# A nanobody against the bleomycin resistance protein of Nocardia

The target is the bleomycin resistance protein from Nocardia, or possibly one domain of it. The binding site spans several strands and their neighbouring loops, where aromatic side chains and histidines lie among acidic residues.

Target sequence: MAAESSNLSAPVPILRIFDVAKAYEFYRDYLGFTVDWEHRFEPGLPLYAQVSRAAATLHLSEHHGDGTPGTTLWIAVDDIGALHAELASKQYGFARPGAPEDGPGGPGFEVTDPFGNTLRFAQPE

Starting nanobody (VHH): QWQLVESGGGLVQAGGSLRLSCTASGRTAVLYADGWYRQTAGNEREWVAFITFTGNTYYADSVKGRFTISRDNAKNTVYLQMNSLKPEDTAVYYCARVEYSAGDKELYEYWGQGTPVTVSS

Predicted complex (target, then binder):
Amino acid sequence: MAAESSNLSAPVPILRIFDVAKAYEFYRDYLGFTVDWEHRFEPGLPLYAQVSRAAATLHLSEHHGDGTPGTTLWIAVDDIGALHAELASKQYGFARPGAPEDGPGGPGFEVTDPFGNTLRFAQPE
Amino acid sequence: QWQLVESGGGLVQAGGSLRLSCTASGRTAVLYADGWYRQTAGNEREWVAFITFTGNTYYADSVKGRFTISRDNAKNTVYLQMNSLKPEDTAVYYCARVEYSAGDKELYEYWGQGTPVTVSS
Repeated sequence: MAAESSNLSAPVPILRIFDVAKAYEFYRDYLGFTVDWEHRFEPGLPLYAQVSRAAATLHLSEHHGDGTPGTTLWIAVDDIGALHAELASKQYGFARPGAPEDGPGGPGFEVTDPFGNTLRFAQPE
Repeated sequence: QWQLVESGGGLVQAGGSLRLSCTASGRTAVLYADGWYRQTAGNEREWVAFITFTGNTYYADSVKGRFTISRDNAKNTVYLQMNSLKPEDTAVYYCARVEYSAGDKELYEYWGQGTPVTVSS
């Protein structure tokens, strides 16, 4: 057993968003994340929020300079078929997730939020 | 219990400068956002300037170009440099910090007790 040192914790990606209602429709209502907390310095100013589902934690930011549009996250999933069925059963806008396809990280599919951020879900074998 | 401690307020003539400091004594946080607010008698507190969790700065229109917010992480201190002061800048200035606690995964808001600034014409 190796001696423990000061190691990194799981990263918390910061994703740029441009509309809170659309972000929550995608992350909370569609993907089943919980909004853990929200912060604004004043009503009407840009939002910064934490959302989570199981071990996945994300920050969603309206602030200029946070995140990069077009960011891609790879997220390991315990049961890709169950996740796909969950998302396929929901009525989110005009998009449905593609069926899981085999790939280097196991079977997976991806979804893209309204701002160009992509979440690639895969079940490692 | 730690607290935010403001300093640097006082009386200054219009056109002058002051630098406010706000120190979070006895703590180190890894994710926090800081702001300055001000309040005049009989009015609601208004925001002045803030630094986001990721270091971006924002200013109220009334202070843009005259005030600068900055942070010294080694001293756990946030500053408000106030230049070209006007009588309408007279207020009690408060610092506030919002900290993320990884231990309980919650966001906590803390406020200083305020430091008075008077700008005489």

Numbering is sequential along each chain and follows no antibody scheme. At the outset, the binder's CDR3 lies against target W37, H39 and Q50, while CDR2 reaches target Y48 and the loop bearing H63, H64 and D66. Residues from CDR1, CDR2 and the framework gather around target F41.

No binding was measured, and all structures and effects described here are computed predictions. Each design is made from, and compared with, the best one so far, called the reference.

## 1. D104R

Binder D104, in CDR3, has no steady contact with the target. With arginine in its place, predicted binding is stronger. The pose shifts, and R104 forms backbone hydrogen bonds with target W37 and Q50. Elsewhere the binder gains packing against target I14, F41 and P46, while some contacts with H64 and D66 go. The benefit may come from this reseating more than from the new charge directly. D104R is carried forward.

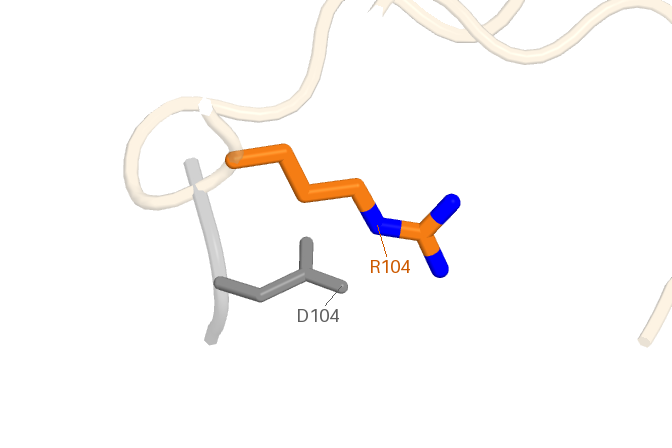
D104R, with the old binder laid onto the new pose, the old side chain gray and the new one orange; target residues, blue in close-ups, are too distant to be drawn. Dashes in these pictures mark polar contacts in a single prediction; the text counts only contacts that most of the models share.

## 2. L107T

Threonine replaces CDR3 residue L107, which rests against target W37 and H39. The predicted effect is strongly negative. T107 reaches only W37, suggesting that this short, polar side chain covers the two rings poorly.

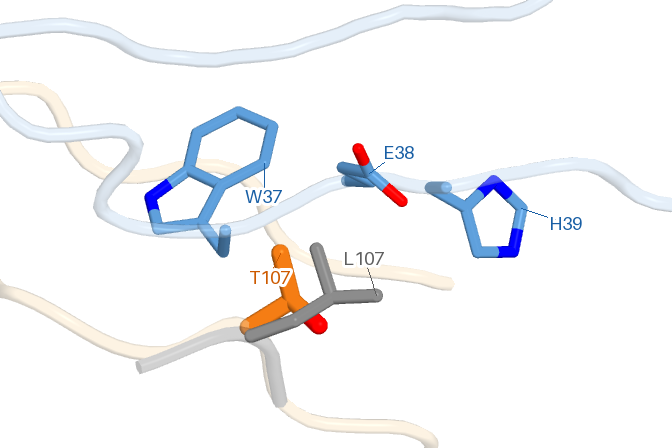
L107T beside target W37, E38 and H39.

## 3. L107P

The same leucine, lying on target W37 and H39, now becomes proline. This design ranks far lower than the reference. Proline touches both rings, but binder R104 loses its backbone hydrogen bond to target Q50, and binder K105 loses its packing and salt bridge with target D36. Proline's constrained backbone probably disturbs the preceding stretch of CDR3.

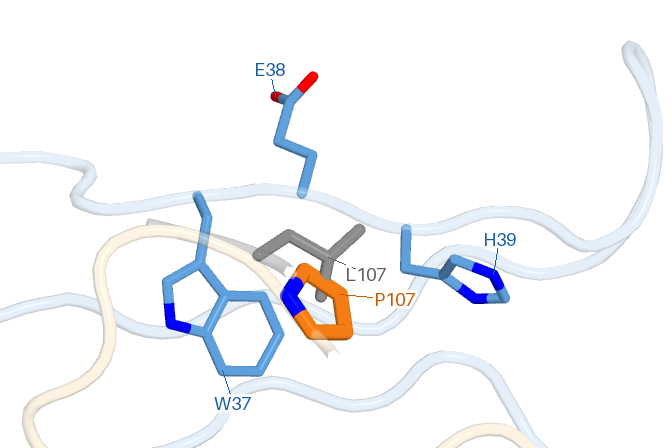
L107P beside target W37, E38 and H39.

## 4. F50R

In CDR2, F50 contacts target F41, L45 and H63. The design with arginine here underperforms in silico by a wide margin. The model cannot place it reliably, so there are no new contacts to interpret. One plausible cause is the cost of burying a charge in a largely nonpolar patch.

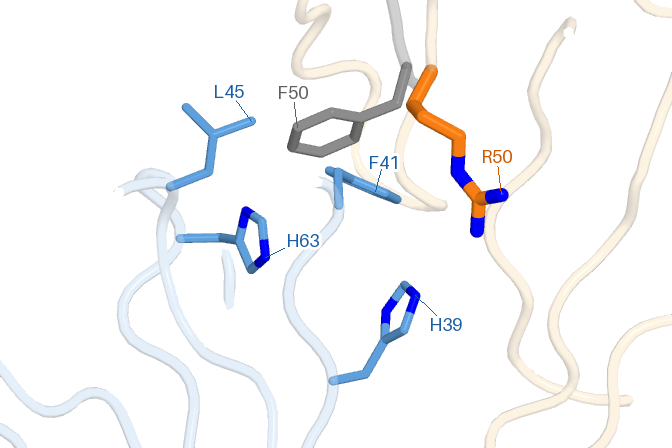
F50R with target H39, F41, L45 and H63.

## 5. V98T

Binder V98 sits against target H39 and F41, and threonine exchanges one of its methyl groups for a hydroxyl. Predicted binding is weaker. T98 stays on H39 and adds a hydrogen bond to it, but loses F41. The polar bond apparently fails to repay the lost nonpolar contact.

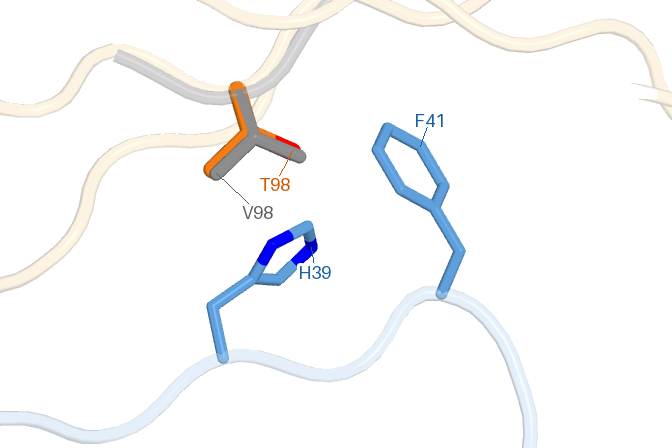
V98T with target H39 and F41.

## 6. Y100F

CDR3 residue Y100 lies among target W37, H39 and Y48 and hydrogen-bonds to H39. Phenylalanine removes its hydroxyl, and the design ranks lower. The ring keeps the same neighbours, so the missing hydrogen bond is the likely cost in this reference.

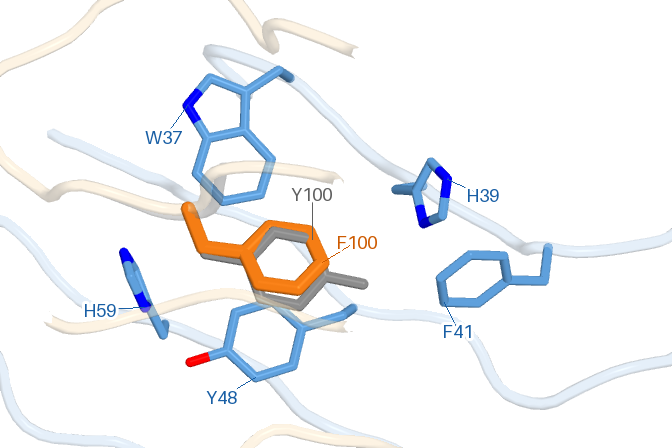
Y100F with target W37, H39, F41, Y48 and H59.

## 7. R104P

Proline replaces binder R104, which makes backbone hydrogen bonds with target W37 and Q50. The predicted effect is neutral. P104 retains only the bond to Q50, so neither the W37 bond nor the positive charge seems essential. The reference keeps arginine.

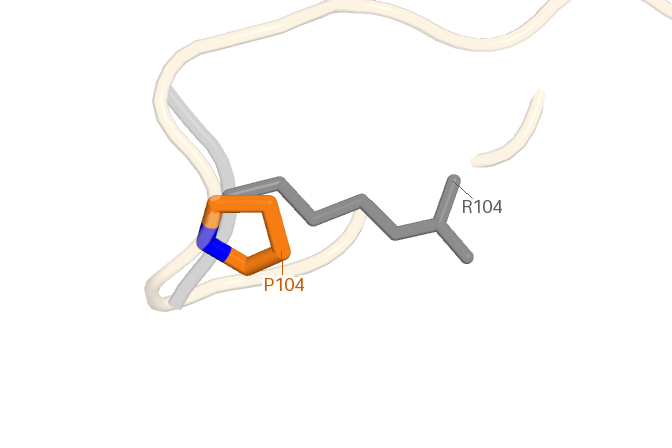
R104P, with no target residue near enough to be drawn.

## 8. Y100M

Binder Y100, which touches target W37, H39 and Y48 and bonds to H39, becomes methionine. The design underperforms in silico. M100 reaches the same residues without the hydrogen bond, and binder Y37 loses its packing against target F41. A flexible chain may brace this region less well than a ring.

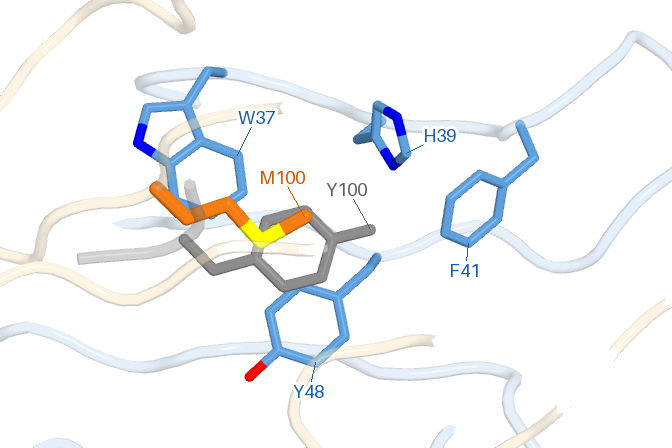
Y100M with target W37, H39, F41 and Y48.

## 9. K105A

In CDR3, K105 lies along target D36, forms a salt bridge with it and hydrogen-bonds to target S52. Shortening it to alanine has a negative predicted effect. A105 only grazes target D36 and W37, and the lost polar interactions probably account for the decline.

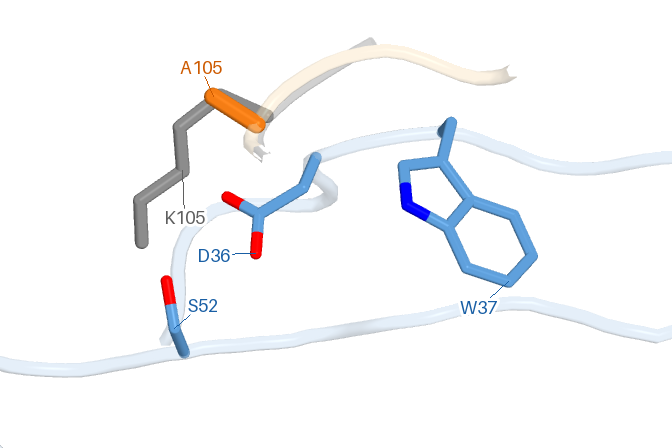
K105A with target D36, W37 and S52.

## 10. K105S

Serine now replaces binder K105, the partner of target D36 and S52. Predicted binding is weaker than for the reference. Like alanine, serine makes only marginal contact with target D36 and W37. Polarity alone seems insufficient without lysine's reach and charge.

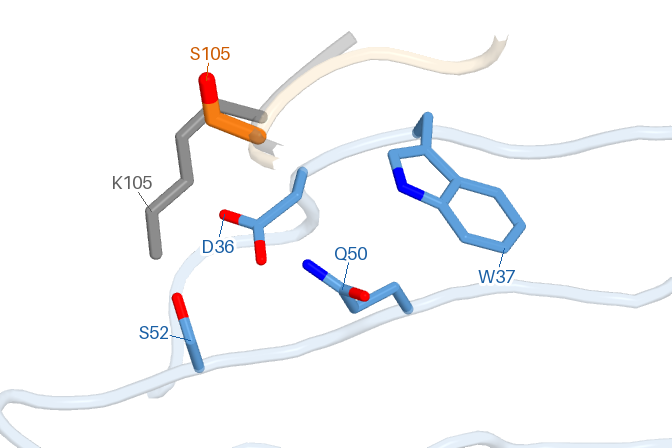
K105S with target D36, W37, Q50 and S52.

## 11. D34N

CDR1 residue D34, which just brushes target F41, is changed to its neutral amide, asparagine. The design ranks far lower and yields no dependable pose. The interface contacts do not explain this. Aspartate may support the nanobody's own structure, though that is conjecture.

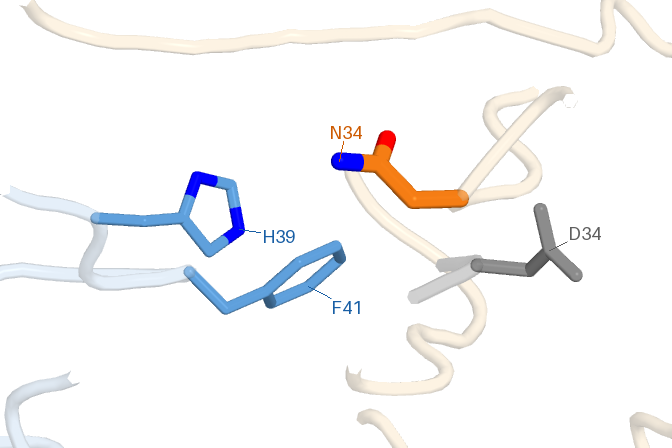
D34N with target H39 and F41.

## 12. F53H

Histidine replaces CDR2 residue F53, which contacts target I14, Y48 and D66. Predicted binding is about the same. H53 gives up I14, adds target H63 and hydrogen-bonds to D66. Meanwhile binder T54 trades its bond to D66 for one to the backbone of target H64. Gains and losses appear to cancel, and phenylalanine stays.

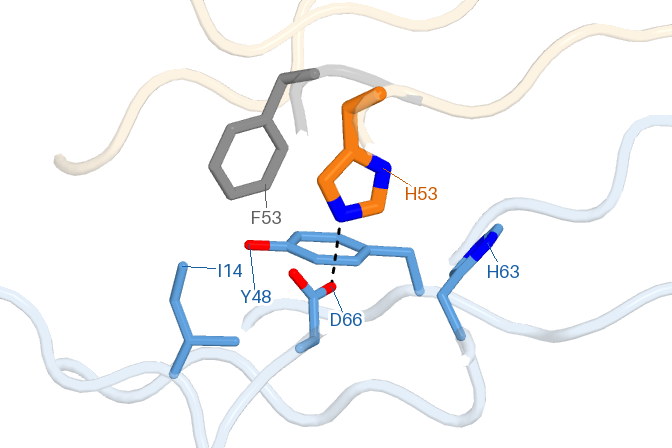
F53H with target I14, Y48, H63 and D66.

## 13. L107Y

Binder L107, seated on target W37 and H39, is enlarged to tyrosine. The predicted effect is negative. Y107 touches both residues, so the contacts offer no clear explanation. Taken with threonine and proline, the result suggests that leucine's particular size and shape suit this spot.

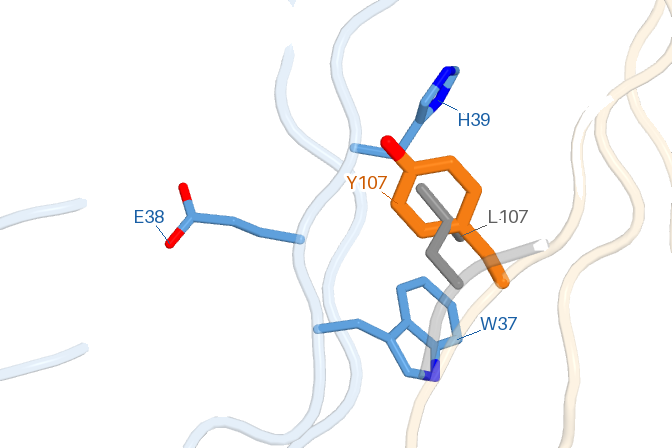
L107Y beside target W37, E38 and H39.

## 14. T52W

In CDR2, T52 touches only target H63. The design with tryptophan here outperforms the reference in silico. W52 spans target F41, Y48, H63 and D66 and hydrogen-bonds to D66, while binder T54 loses its own bond to that residue. The indole probably fills space that threonine leaves open, and its NH is a suitable donor for a carboxylate. T52W joins D104R in the reference.

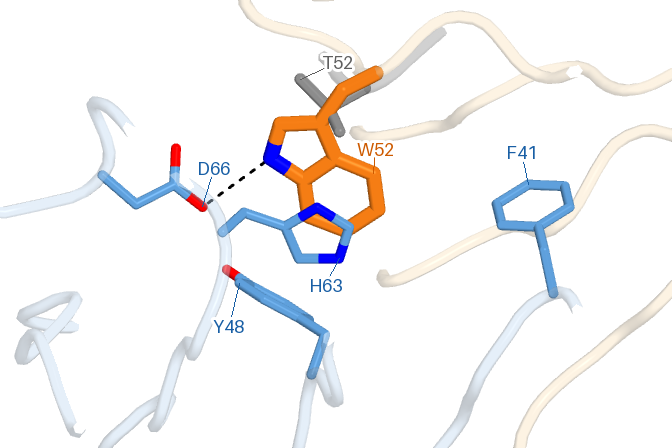
T52W with target F41, Y48, H63 and D66.

## 15. Y100F alongside W52

Phenylalanine again replaces binder Y100, which still contacts target W37, H39 and Y48 and bonds to H39. This time the design ranks about level with the reference. F100 keeps the packing without the hydrogen bond, and binder V98 loses contact with target F41. The hydroxyl seems to matter less once W52 is present, although the contacts do not show why. Tyrosine is retained.

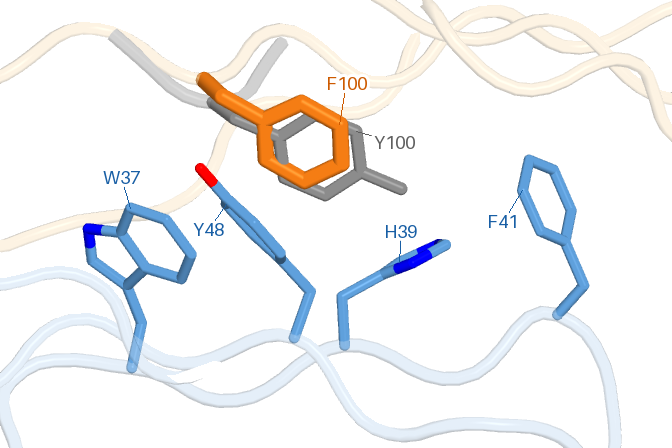
Y100F with target W37, H39, F41 and Y48.

## 16. F50Y

Tyrosine adds a hydroxyl to binder F50, whose ring meets target F41, L45 and H63. The predicted effect is positive. Y50 preserves those contacts and hydrogen-bonds to H63. Nearby, binder W47 gains contact with target F41 as binder W52 loses it, and binder Y58 settles against target H63. Unlike arginine, tyrosine probably gives the histidine a polar partner while preserving the aromatic fit. F50Y is carried forward.

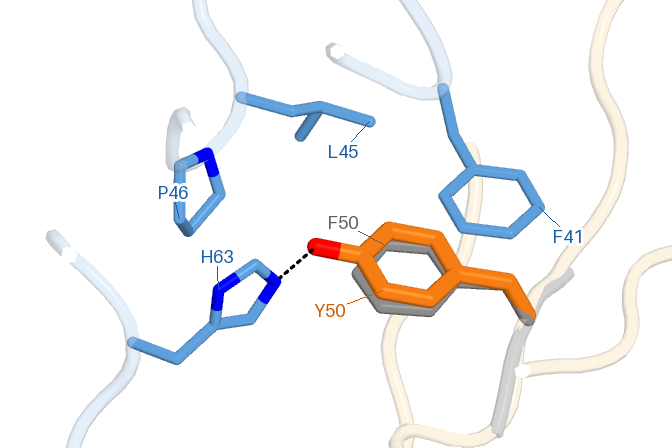
F50Y with target F41, L45, P46 and H63.

## What this target wants from a binder

The best design combines F50Y, T52W and D104R. It ranks far higher than the starting nanobody, and its interface is predicted with confidence.

Final sequence: QWQLVESGGGLVQAGGSLRLSCTASGRTAVLYADGWYRQTAGNEREWVAYIWFTGNTYYADSVKGRFTISRDNAKNTVYLQMNSLKPEDTAVYYCARVEYSAGRKELYEYWGQGTPVTVSS

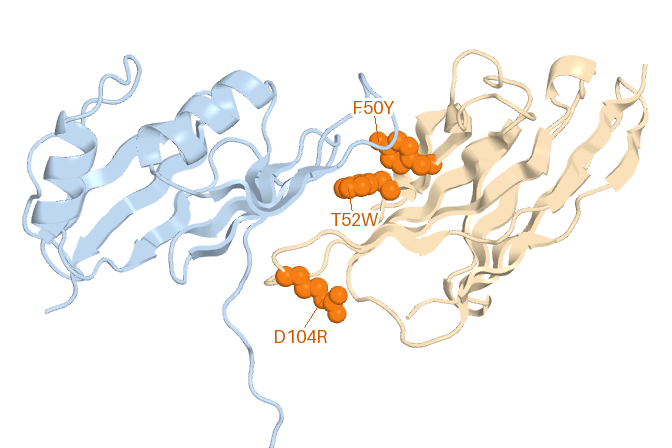
The final complex, with the target pale blue, the binder pale orange and the side chains from F50Y, T52W and D104R as orange spheres.

In CDR2, the predictions favor aromatic side chains that also form hydrogen bonds. Tyrosine at 50 covers target F41 and L45 and bonds to H63, while tryptophan at 52 meets target Y48 and bonds to D66. Position 53 accepts phenylalanine or histidine. Framework residues Y37 and W47 help enclose target F41, though neither is varied here.

In CDR3, they favor valine at 98 and leucine at 107 against the target's rings, and lysine at 105 to reach target D36 and S52. Position 100 suits an aromatic residue, with tyrosine the safer choice across backgrounds. Position 104 engages through backbone hydrogen bonds, and arginine ranks above aspartate and about level with proline.

The largest predicted penalties come from arginine at binder position 50, threonine or proline at 107, and asparagine in place of D34, despite that residue's slight contact with the target. Threonine at 98, methionine at 100, a short side chain at 105 and tyrosine at 107 are also disfavored. Across these designs, an added side-chain hydrogen bond tends to help when the residue also keeps its existing packing.